Interviewer: A methionine near the start of the target, bacterial regulatory protein RecX, lies among several side chains of our nanobody binder. Here are both chains.

Target: MKIMDSFSNNTKKIGPPLNMAIKYLAYQPRTVYEIQEYLKKKGISEDFIKKIIEILLEKKYLDDRYFAKFFIETKAKHKPKSKFAFRYELKKKGINPSIIDAVLTHYDDQDLALKSVRPKIKTWHRLDNKTFKKKMMNFLRYRGFNYDICLATLTHFIESRD

Starting binder: QVQLQESGGGLVQAGGSLRLSCAASGSISSMIVVGWYRQAPGKEREFVAAIILSWKLLYADSVKGRFTISRDNAKNTVYLQMNSLKPEDTAVYYCAVDLLGDDSGPYWGQGTQVTVSS

Folding the sequences together gives this model.
Amino acid sequence: MKIMDSFSNNTKKIGPPLNMAIKYLAYQPRTVYEIQEYLKKKGISEDFIKKIIEILLEKKYLDDRYFAKFFIETKAKHKPKSKFAFRYELKKKGINPSIIDAVLTHYDDQDLALKSVRPKIKTWHRLDNKTFKKKMMNFLRYRGFNYDICLATLTHFIESRD
Amino acid sequence: QVQLQESGGGLVQAGGSLRLSCAASGSISSMIVVGWYRQAPGKEREFVAAIILSWKLLYADSVKGRFTISRDNAKNTVYLQMNSLKPEDTAVYYCAVDLLGDDSGPYWGQGTQVTVSS
């Protein structure tokens, strides 16, 4: 792995736009699509954008597979959603569907649903069962879980209420 | 220009832990890649771990799950936490950085010896 390579002579020819892209990446994780759109907005020609993307990919500064893993891991930890919802978010960021599906194979919607409601259980503890059911079903549907997963999740926590 | 100084190496028994530090001085605000390499006697220098663009962490397969790279920008220091050490981890460990807009790099430290006894 040649992570520490210095800029080549080709990078000197496109230095200022390349440095702009690197600064944009250093600020937060970005996808290939996001860098392309950023450079287009800055008026950089299509030919230069293509060369910049190739350089960033070679240096591993851009990595949509790593981005997808990082995005899902972070969201699954702090704000779990269904795999369907995660797929839509990553598609909006321009990531190839095959990459998205490969990362999502490691996740289970039932586990994600259970994790998503766990912080809310304390908030909902004192609600009657009718109100508890309504709040949980609405919350889970907003997070993109299908009906069967919502019901299974509700059943799990209803049985443990008391 | 940046100067790097590693510390924290030493002798440790297999299964033990060490924390390496790399203090950076000079023009450090543009460190876009920071990393650790190692070189055992008679072998080529090999990649250990890196932080790319403050967020992307890469590890050699041989150290995944045992080593953790981190950085403290306030102290201008890069760390390598090494757990579950093996005799095969015995080497001189070097930190290295690339700077944004500086094609004179990469910059390397002098190295620190890590020796893991069985």

What holds them together?

Designer: That methionine, the target's Met4, meets the binder's framework, CDR1 and CDR3. The target's Tyr61 lies against CDR1 and CDR2, and CDR2 extends to Asp63 and Tyr66. Numbering is sequential along each chain, not an antibody scheme. All structures and outcomes here are computed predictions, and real binding may differ.

Interviewer: One mutant changes the binder's leucine 53 to methionine and aspartate 98 to serine. Leu53, in CDR2, contacts the target's Leu25, Ala26 and Tyr61; Asp98, in CDR3, contacts Met4. Does it gain or lose affinity?

Designer: It loses a great deal of predicted affinity. No reliable docking emerges, and this pair alone cannot tell us which swap is responsible.

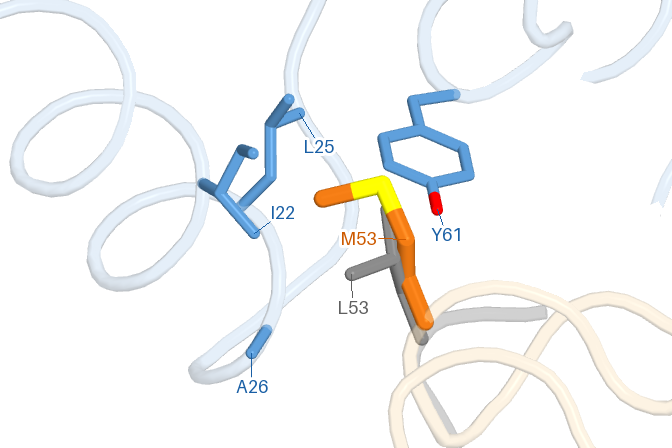
Leucine 53 to methionine, overlaid on the earlier pose near Ile22, Leu25, Ala26 and Tyr61, with the old side chain gray, the new orange and target residues blue. The close-ups each come from a single predicted structure, whose polar contacts are dashed; a bond that most other predictions lack is treated as absent in the text.

Interviewer: What would you expect from leucine 53 to asparagine with glycine 101 to methionine? Gly101, in CDR3, only grazes the target's Asn19.

Designer: Expect much weaker binding, with no dependable placement. A polar amide may suit Leu53's greasy patch poorly, though added bulk at 101 could also interfere.

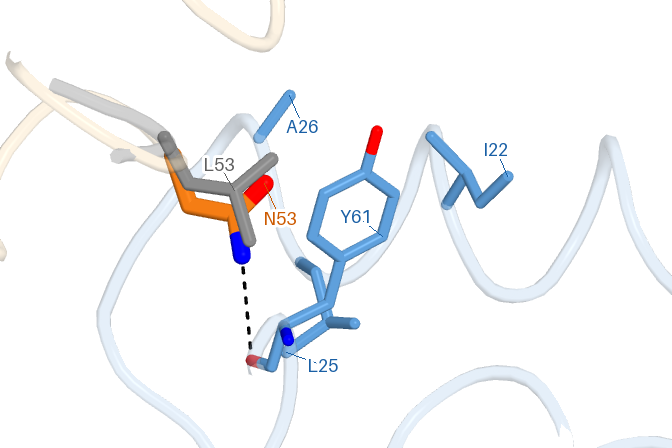
Leucine 53 to asparagine, near the target's Ile22, Leu25, Ala26 and Tyr61.

Interviewer: Does aspartate 98 to serine alone, beside the target's Met4, strengthen binding?

Designer: No, predicted binding weakens sharply, and the pose becomes uncertain. This swap could account for the earlier double mutant's loss. Serine may be too short for this spot.

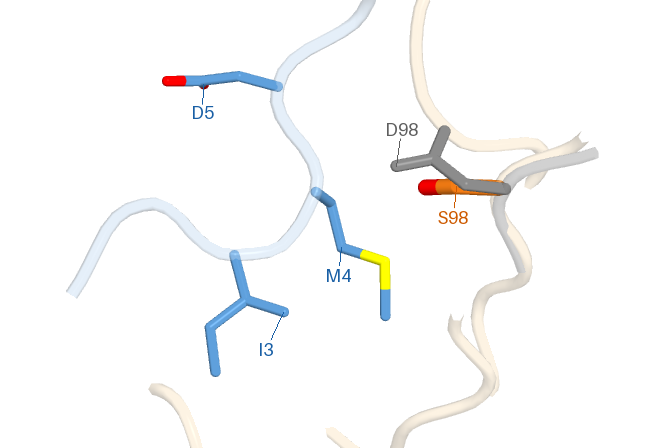
Aspartate 98 to serine, overlaid on the earlier pose by the target's Ile3, Met4 and Asp5.

Interviewer: Judge isoleucine 32 to valine with leucine 53 to methionine. Ile32, in CDR1, shares the target's Tyr61 with Leu53. Does binding drop?

Designer: Yes, the prediction drops. Met53 keeps leucine's partners and adds Ile22, and the binder's Trp55 picks up Phe67, but Val32 only brushes Ile22 and Tyr61. Thinner cover over Tyr61 may be the cost, though methionine's flexibility could also matter.

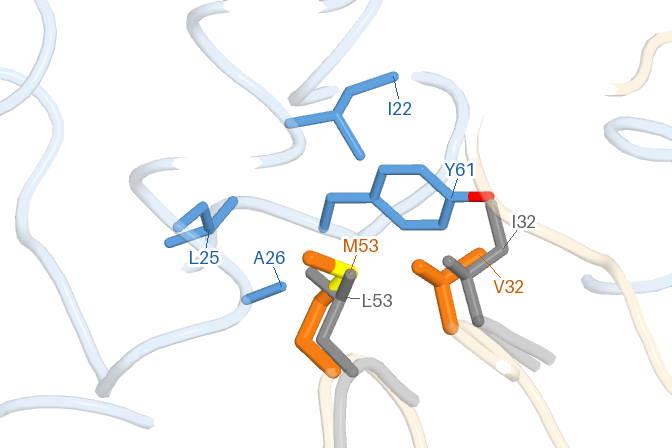
Isoleucine 32 to valine and leucine 53 to methionine, by the target's Ile22, Leu25, Ala26 and Tyr61.

Interviewer: In CDR2, Lys56 forms a salt bridge with the target's Asp63, hydrogen-bonds to Lys60's backbone and touches Tyr66. Leu58 contacts Ile3 and Lys60. With lysine 56 to glutamate and leucine 58 to tyrosine, would binding get stronger?

Designer: No, it is predicted to weaken greatly, with no trustworthy pose. Glutamate would put negative charge beside Asp63, a plausible cause, although the swaps are not separated.

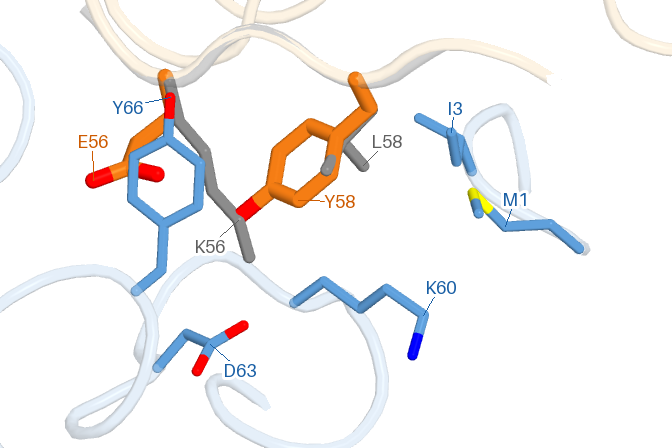
Lysine 56 to glutamate and leucine 58 to tyrosine, overlaid on the earlier pose near the target's Ile3, Lys60, Asp63 and Tyr66.

Interviewer: Does glycine 101 to alanine, just within reach of the target's Asn19, gain or lose affinity?

Designer: Neither, by the prediction. Alanine still only skims Asn19, while the binder's Tyr37 gains a hydrogen bond to Met4's backbone. A methyl seems tolerated but of little use, so the starting design remains the running best.

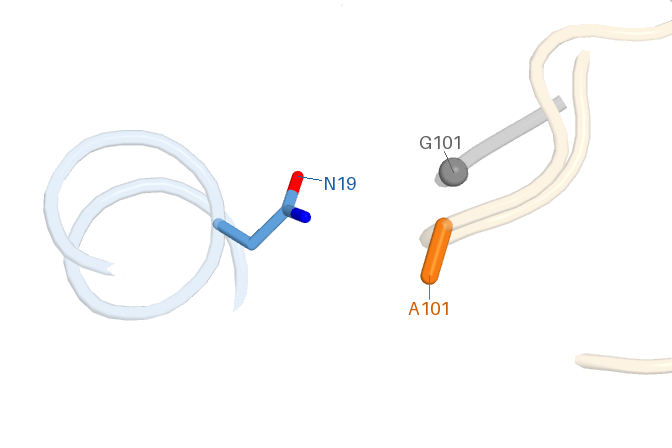
Glycine 101 to alanine, beside the target's Asn19.

Interviewer: What about glycine 35 to arginine with leucine 57 to glutamine? Gly35, in CDR1, is marginally near the target's Met4, and Leu57, in CDR2, hydrogen-bonds through its backbone to Tyr66.

Designer: Expect weaker binding. The model cannot place this mutant with assurance. Glutamine could still make a backbone bond, so I suspect arginine crowds Met4, but neither swap appears alone.

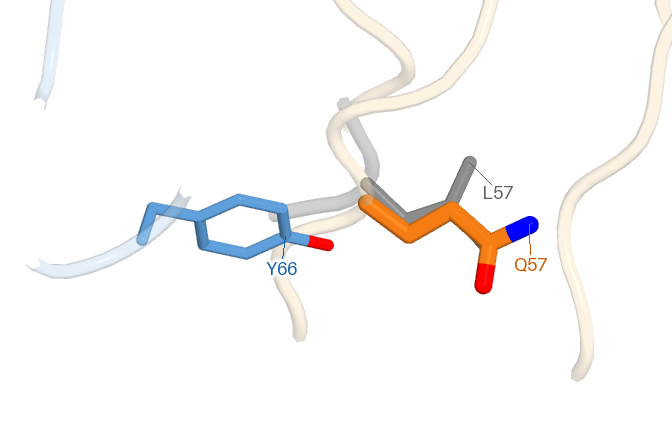
Leucine 57 to glutamine, beside the target's Tyr66.

Interviewer: Does leucine 57 to phenylalanine, at that same backbone bond, with aspartate 102 to tryptophan bring stronger binding? Asp102, in CDR3, has no consistent target partner.

Designer: Yes, stronger binding is predicted, and both swaps enter the running best. Phe57 keeps the bond to Tyr66. Trp102 settles against the target's Phe7, Lys12, Gly15 and Leu18, and its backbone hydrogen-bonds to Asn19. The binder's Asp98 also gains a salt bridge to Lys59, Pro106 reaches Ser6, and Trp108 meets Met4. The broad indole covering unused surface is the likeliest explanation, though Phe57 may contribute.

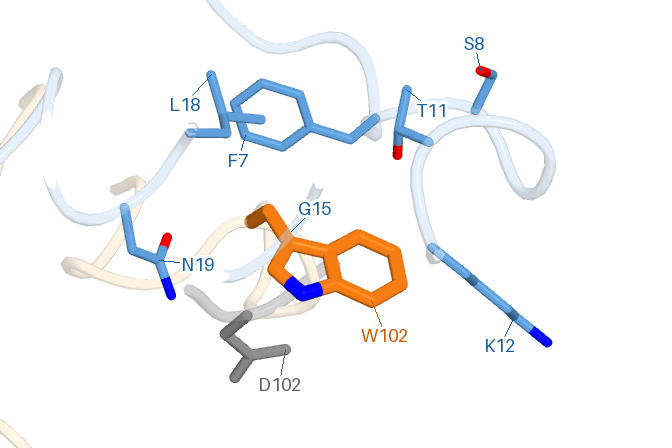
Aspartate 102 to tryptophan, with the old binder overlaid on the new pose, near the target's Phe7, Lys12, Gly15, Leu18 and Asn19.

Interviewer: Judge valine 33 to glutamate. Val33, in CDR1, rests against the target's Met4 and Tyr61. Does binding drop?

Designer: Yes, modelled binding drops. Glu33 leaves Met4 and hardly reaches Tyr61. The binder's Phe47 and Ile52 lose Ile3, and Trp55 loses Phe70. A charge in this nonpolar cluster probably unsettles its neighbors.

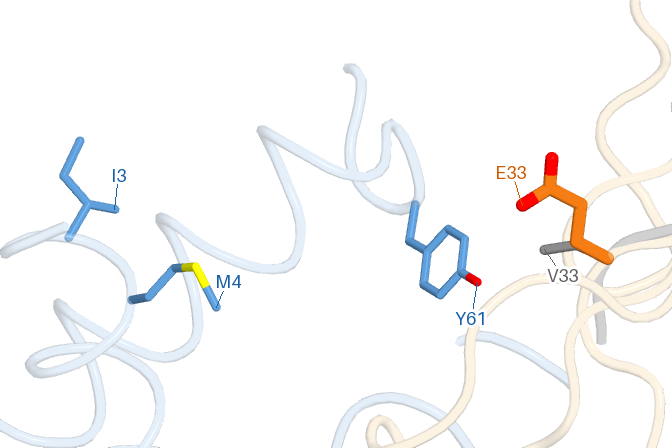
Valine 33 to glutamate, near the target's Ile3, Met4 and Tyr61.

Interviewer: Ile52, in CDR2, sits among the target's Ile3, Lys60 and Tyr61. Would isoleucine 52 to glutamate strengthen binding?

Designer: No, the prediction is far weaker, without a settled pose. The nearby lysine might seem inviting, but isoleucine probably uses its hydrocarbon stem, and burying a carboxylate there is costly.

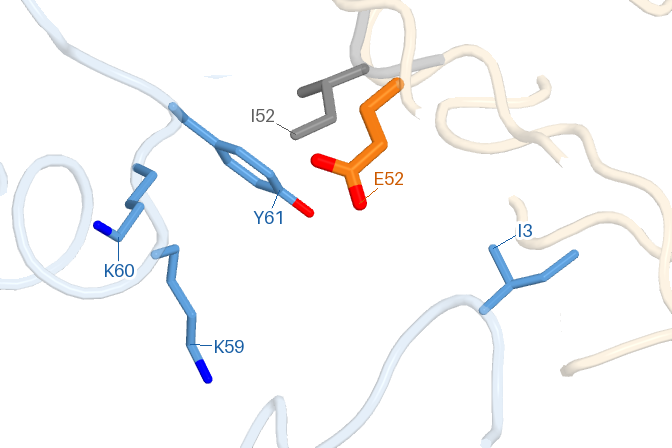
Isoleucine 52 to glutamate, among the target's Ile3, Lys59, Lys60 and Tyr61.

Interviewer: Does valine 33 to proline with glycine 101 to arginine gain or lose affinity? Val33 contacts the target's Met4 and Tyr61, while Gly101 now grazes Phe7 and Asn19.

Designer: It loses heavily in the prediction, and its placement is unclear. Proline may distort the backbone at 33, arginine may not fit at 101, or both.

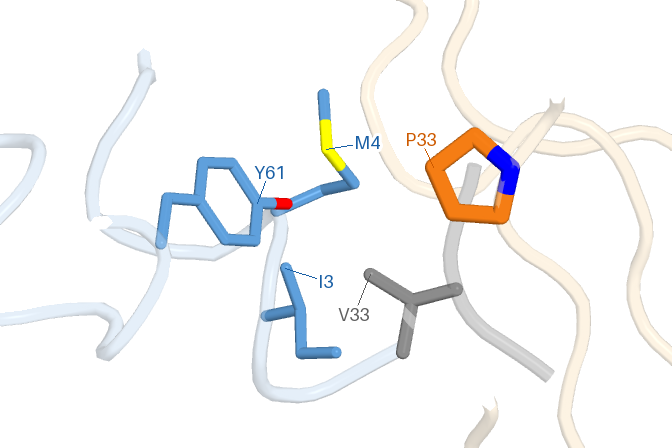
Valine 33 to proline, near the target's Ile3, Met4 and Tyr61.

Interviewer: What would you expect from lysine 56 to tyrosine, where lysine engages the target's Lys60, Asp63 and Tyr66?

Designer: Expect far weaker binding, with no convincing complex. A rigid, neutral ring probably cannot reproduce lysine's reach to the backbone and the nearby acid.

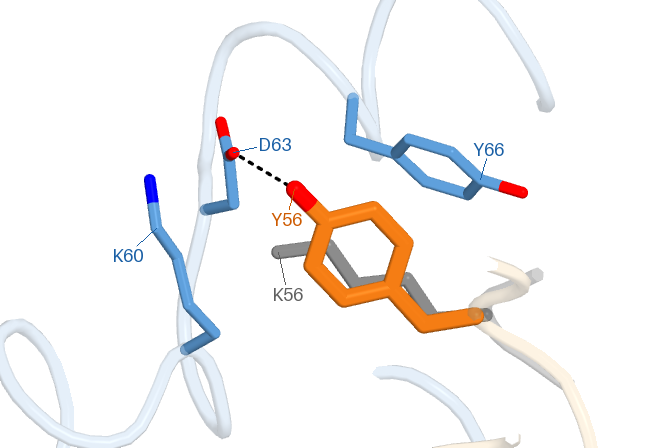
Lysine 56 to tyrosine, by the target's Lys60, Asp63 and Tyr66.

Interviewer: In CDR3, Leu100 contacts the target's Ile22 and Lys23, and Pro106 lies along Met4, Asp5 and Ser6. Does leucine 100 to valine with proline 106 to glutamine strengthen binding?

Designer: No, computed binding weakens greatly. Val100 retains only Ile22, Gln106 trades proline's packing for a hydrogen bond to Met4's backbone, and the binder's Trp102 loses Lys12. Shorter reach and a looser loop could both contribute.

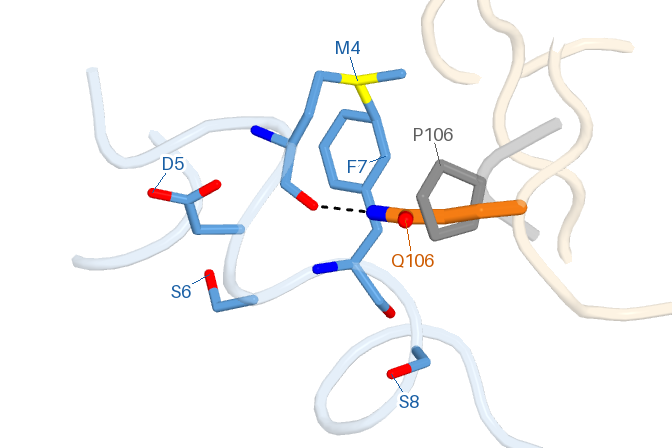
Proline 106 to glutamine, along the target's Met4, Asp5, Ser6, Phe7 and Ser8.

Interviewer: Judge lysine 56 to leucine, again facing the target's Lys60, Asp63 and Tyr66. Does binding drop?

Designer: Yes, it drops steeply in the model, which finds no firm pose. Leucine offers hydrocarbon but no hydrogen-bond donor, suggesting that packing alone is insufficient here.

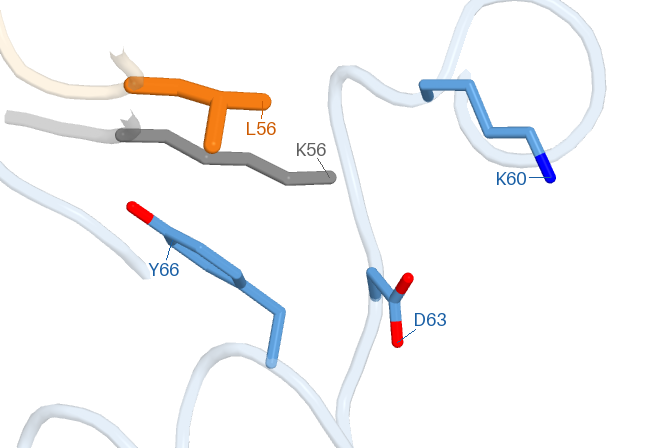
Lysine 56 to leucine, by the target's Lys60, Asp63 and Tyr66.

Interviewer: Ile52 and Leu53 both touch the target's Tyr61, with Ile3 and Lys60 on one side and Leu25 and Ala26 on the other. Would isoleucine 52 to threonine with leucine 53 to lysine strengthen binding?

Designer: No, it is expected to weaken badly, leaving the docking unresolved. Both swaps bring polarity to a largely nonpolar surface, and either could be responsible.

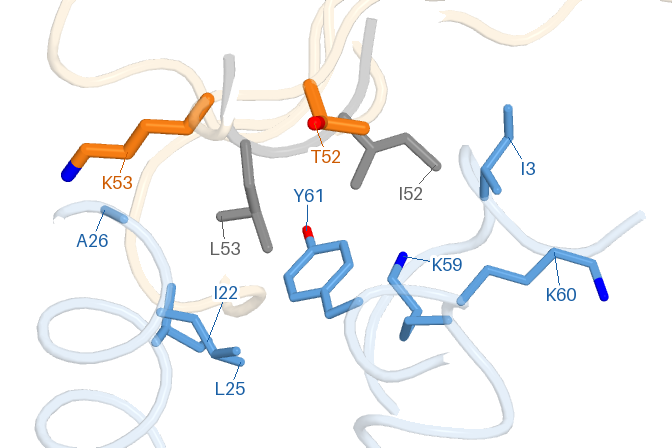
Isoleucine 52 to threonine and leucine 53 to lysine, overlaid on the earlier pose around the target's Ile3, Leu25, Ala26, Lys60 and Tyr61.

Interviewer: Asp98 now contacts the target's Met4 and pairs with Lys59. Does aspartate 98 to glutamine gain or lose affinity?

Designer: It gains predicted affinity, and the swap joins the running best. The salt bridge disappears, Gln98 lightly touches Met4, Phe7 and Tyr61, and the binder's Trp102 adds Thr11. Those contacts don't fully explain the gain. Since serine fared badly in the starting design, length may matter more than charge.

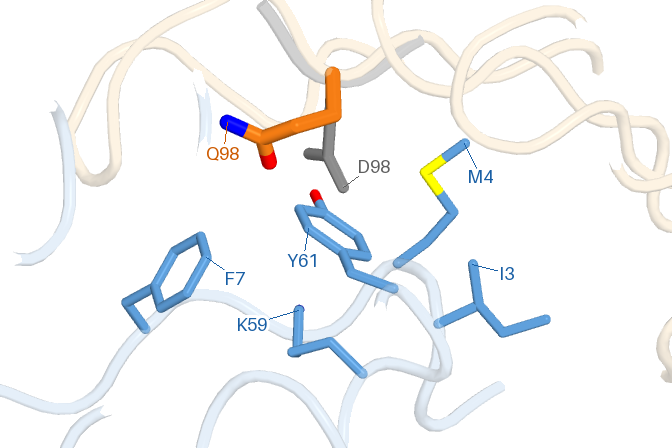
Aspartate 98 to glutamine, near the target's Met4, Phe7, Lys59 and Tyr61.

Interviewer: What would you expect from lysine 56 to arginine, at the bonds to the target's Asp63 and Lys60 backbone?

Designer: Expect weaker binding. Arginine keeps both bonds and the contact with Tyr66, so the contacts leave the loss unexplained. It costs less than tyrosine or leucine, perhaps because it remains a long, positive donor, though with a bulkier tip.

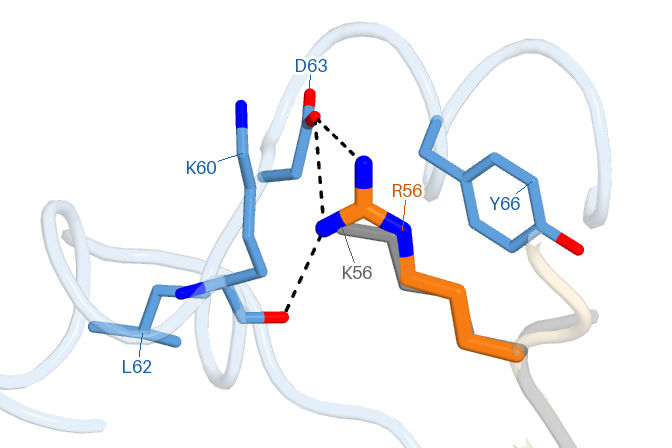
Lysine 56 to arginine, by the target's Lys60, Leu62, Asp63 and Tyr66.

Interviewer: Does valine 34 to threonine with leucine 58 to tyrosine bring stronger binding? Val34, in CDR1, skims the target's Met4, and Leu58 now only brushes Ile3, Lys60 and Tyr66.

Designer: Yes, the prediction is stronger, and both swaps are kept. Thr34 still skims Met4, while Tyr58 lies firmly against Ile3, Lys60 and Tyr66 and hydrogen-bonds to Asp63. The binder's Lys56 gives up its salt bridge and bonds to Tyr61's backbone, Tyr37 bonds to Met4's backbone, and Ala50 reaches Ile3. Tyrosine's ring and hydroxyl plausibly drive the gain, though Thr34 may help. This also points toward Glu56 as the trouble in the earlier Tyr58 mutant.

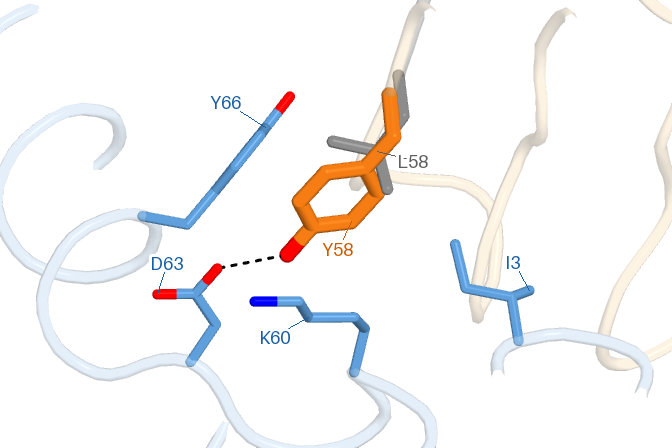
Leucine 58 to tyrosine, among the target's Ile3, Lys60, Asp63 and Tyr66.

Interviewer: Which design is best overall?

Designer: That one, with Thr34, Phe57, Tyr58, Gln98 and Trp102. It is predicted to bind far better than the start, with a confidently modelled interface.

Final binder: QVQLQESGGGLVQAGGSLRLSCAASGSISSMIVTGWYRQAPGKEREFVAAIILSWKFYYADSVKGRFTISRDNAKNTVYLQMNSLKPEDTAVYYCAVQLLGWDSGPYWGQGTQVTVSS

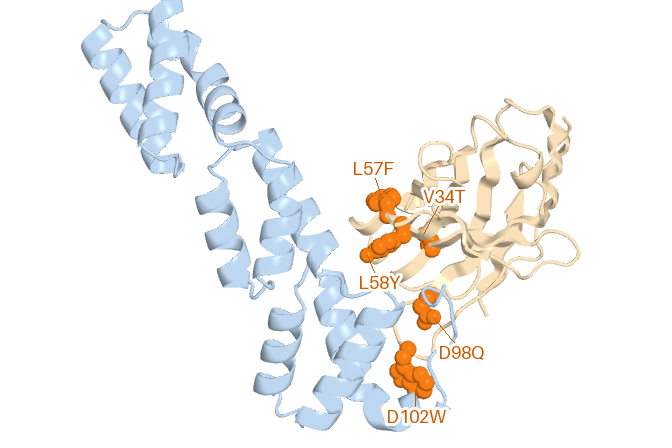
The whole final complex, with the target pale blue, the binder pale orange and side chains that differ from the start as orange spheres.

Interviewer: So what does this target want from a binder?

Designer: The predictions favor nonpolar cover over the target's Ile3, Met4 and Tyr61, supplied by the binder's Ile32, Val33, Ile52 and Leu53 with help from Tyr37, Phe47, Pro106 and Trp108. Aromatics extend that surface: Trp55 against Pro29, Tyr66, Phe67 and Phe70, Tyr58 beside Asp63, and Trp102 between Phe7 and Leu18. Position 56 prefers lysine, apparently for its slender reach and hydrogen bonding, since the salt bridge is dispensable in the final design. Position 57 contributes a backbone bond, and glutamine is favored at 98.

They disfavor glutamate at 33 or 52, serine at 98 and every replacement tried at 56. More tentatively, because those swaps came in pairs, avoid polar side chains at 53, bulk at 35 or 101, shortening 32 or 100, and replacing Pro106.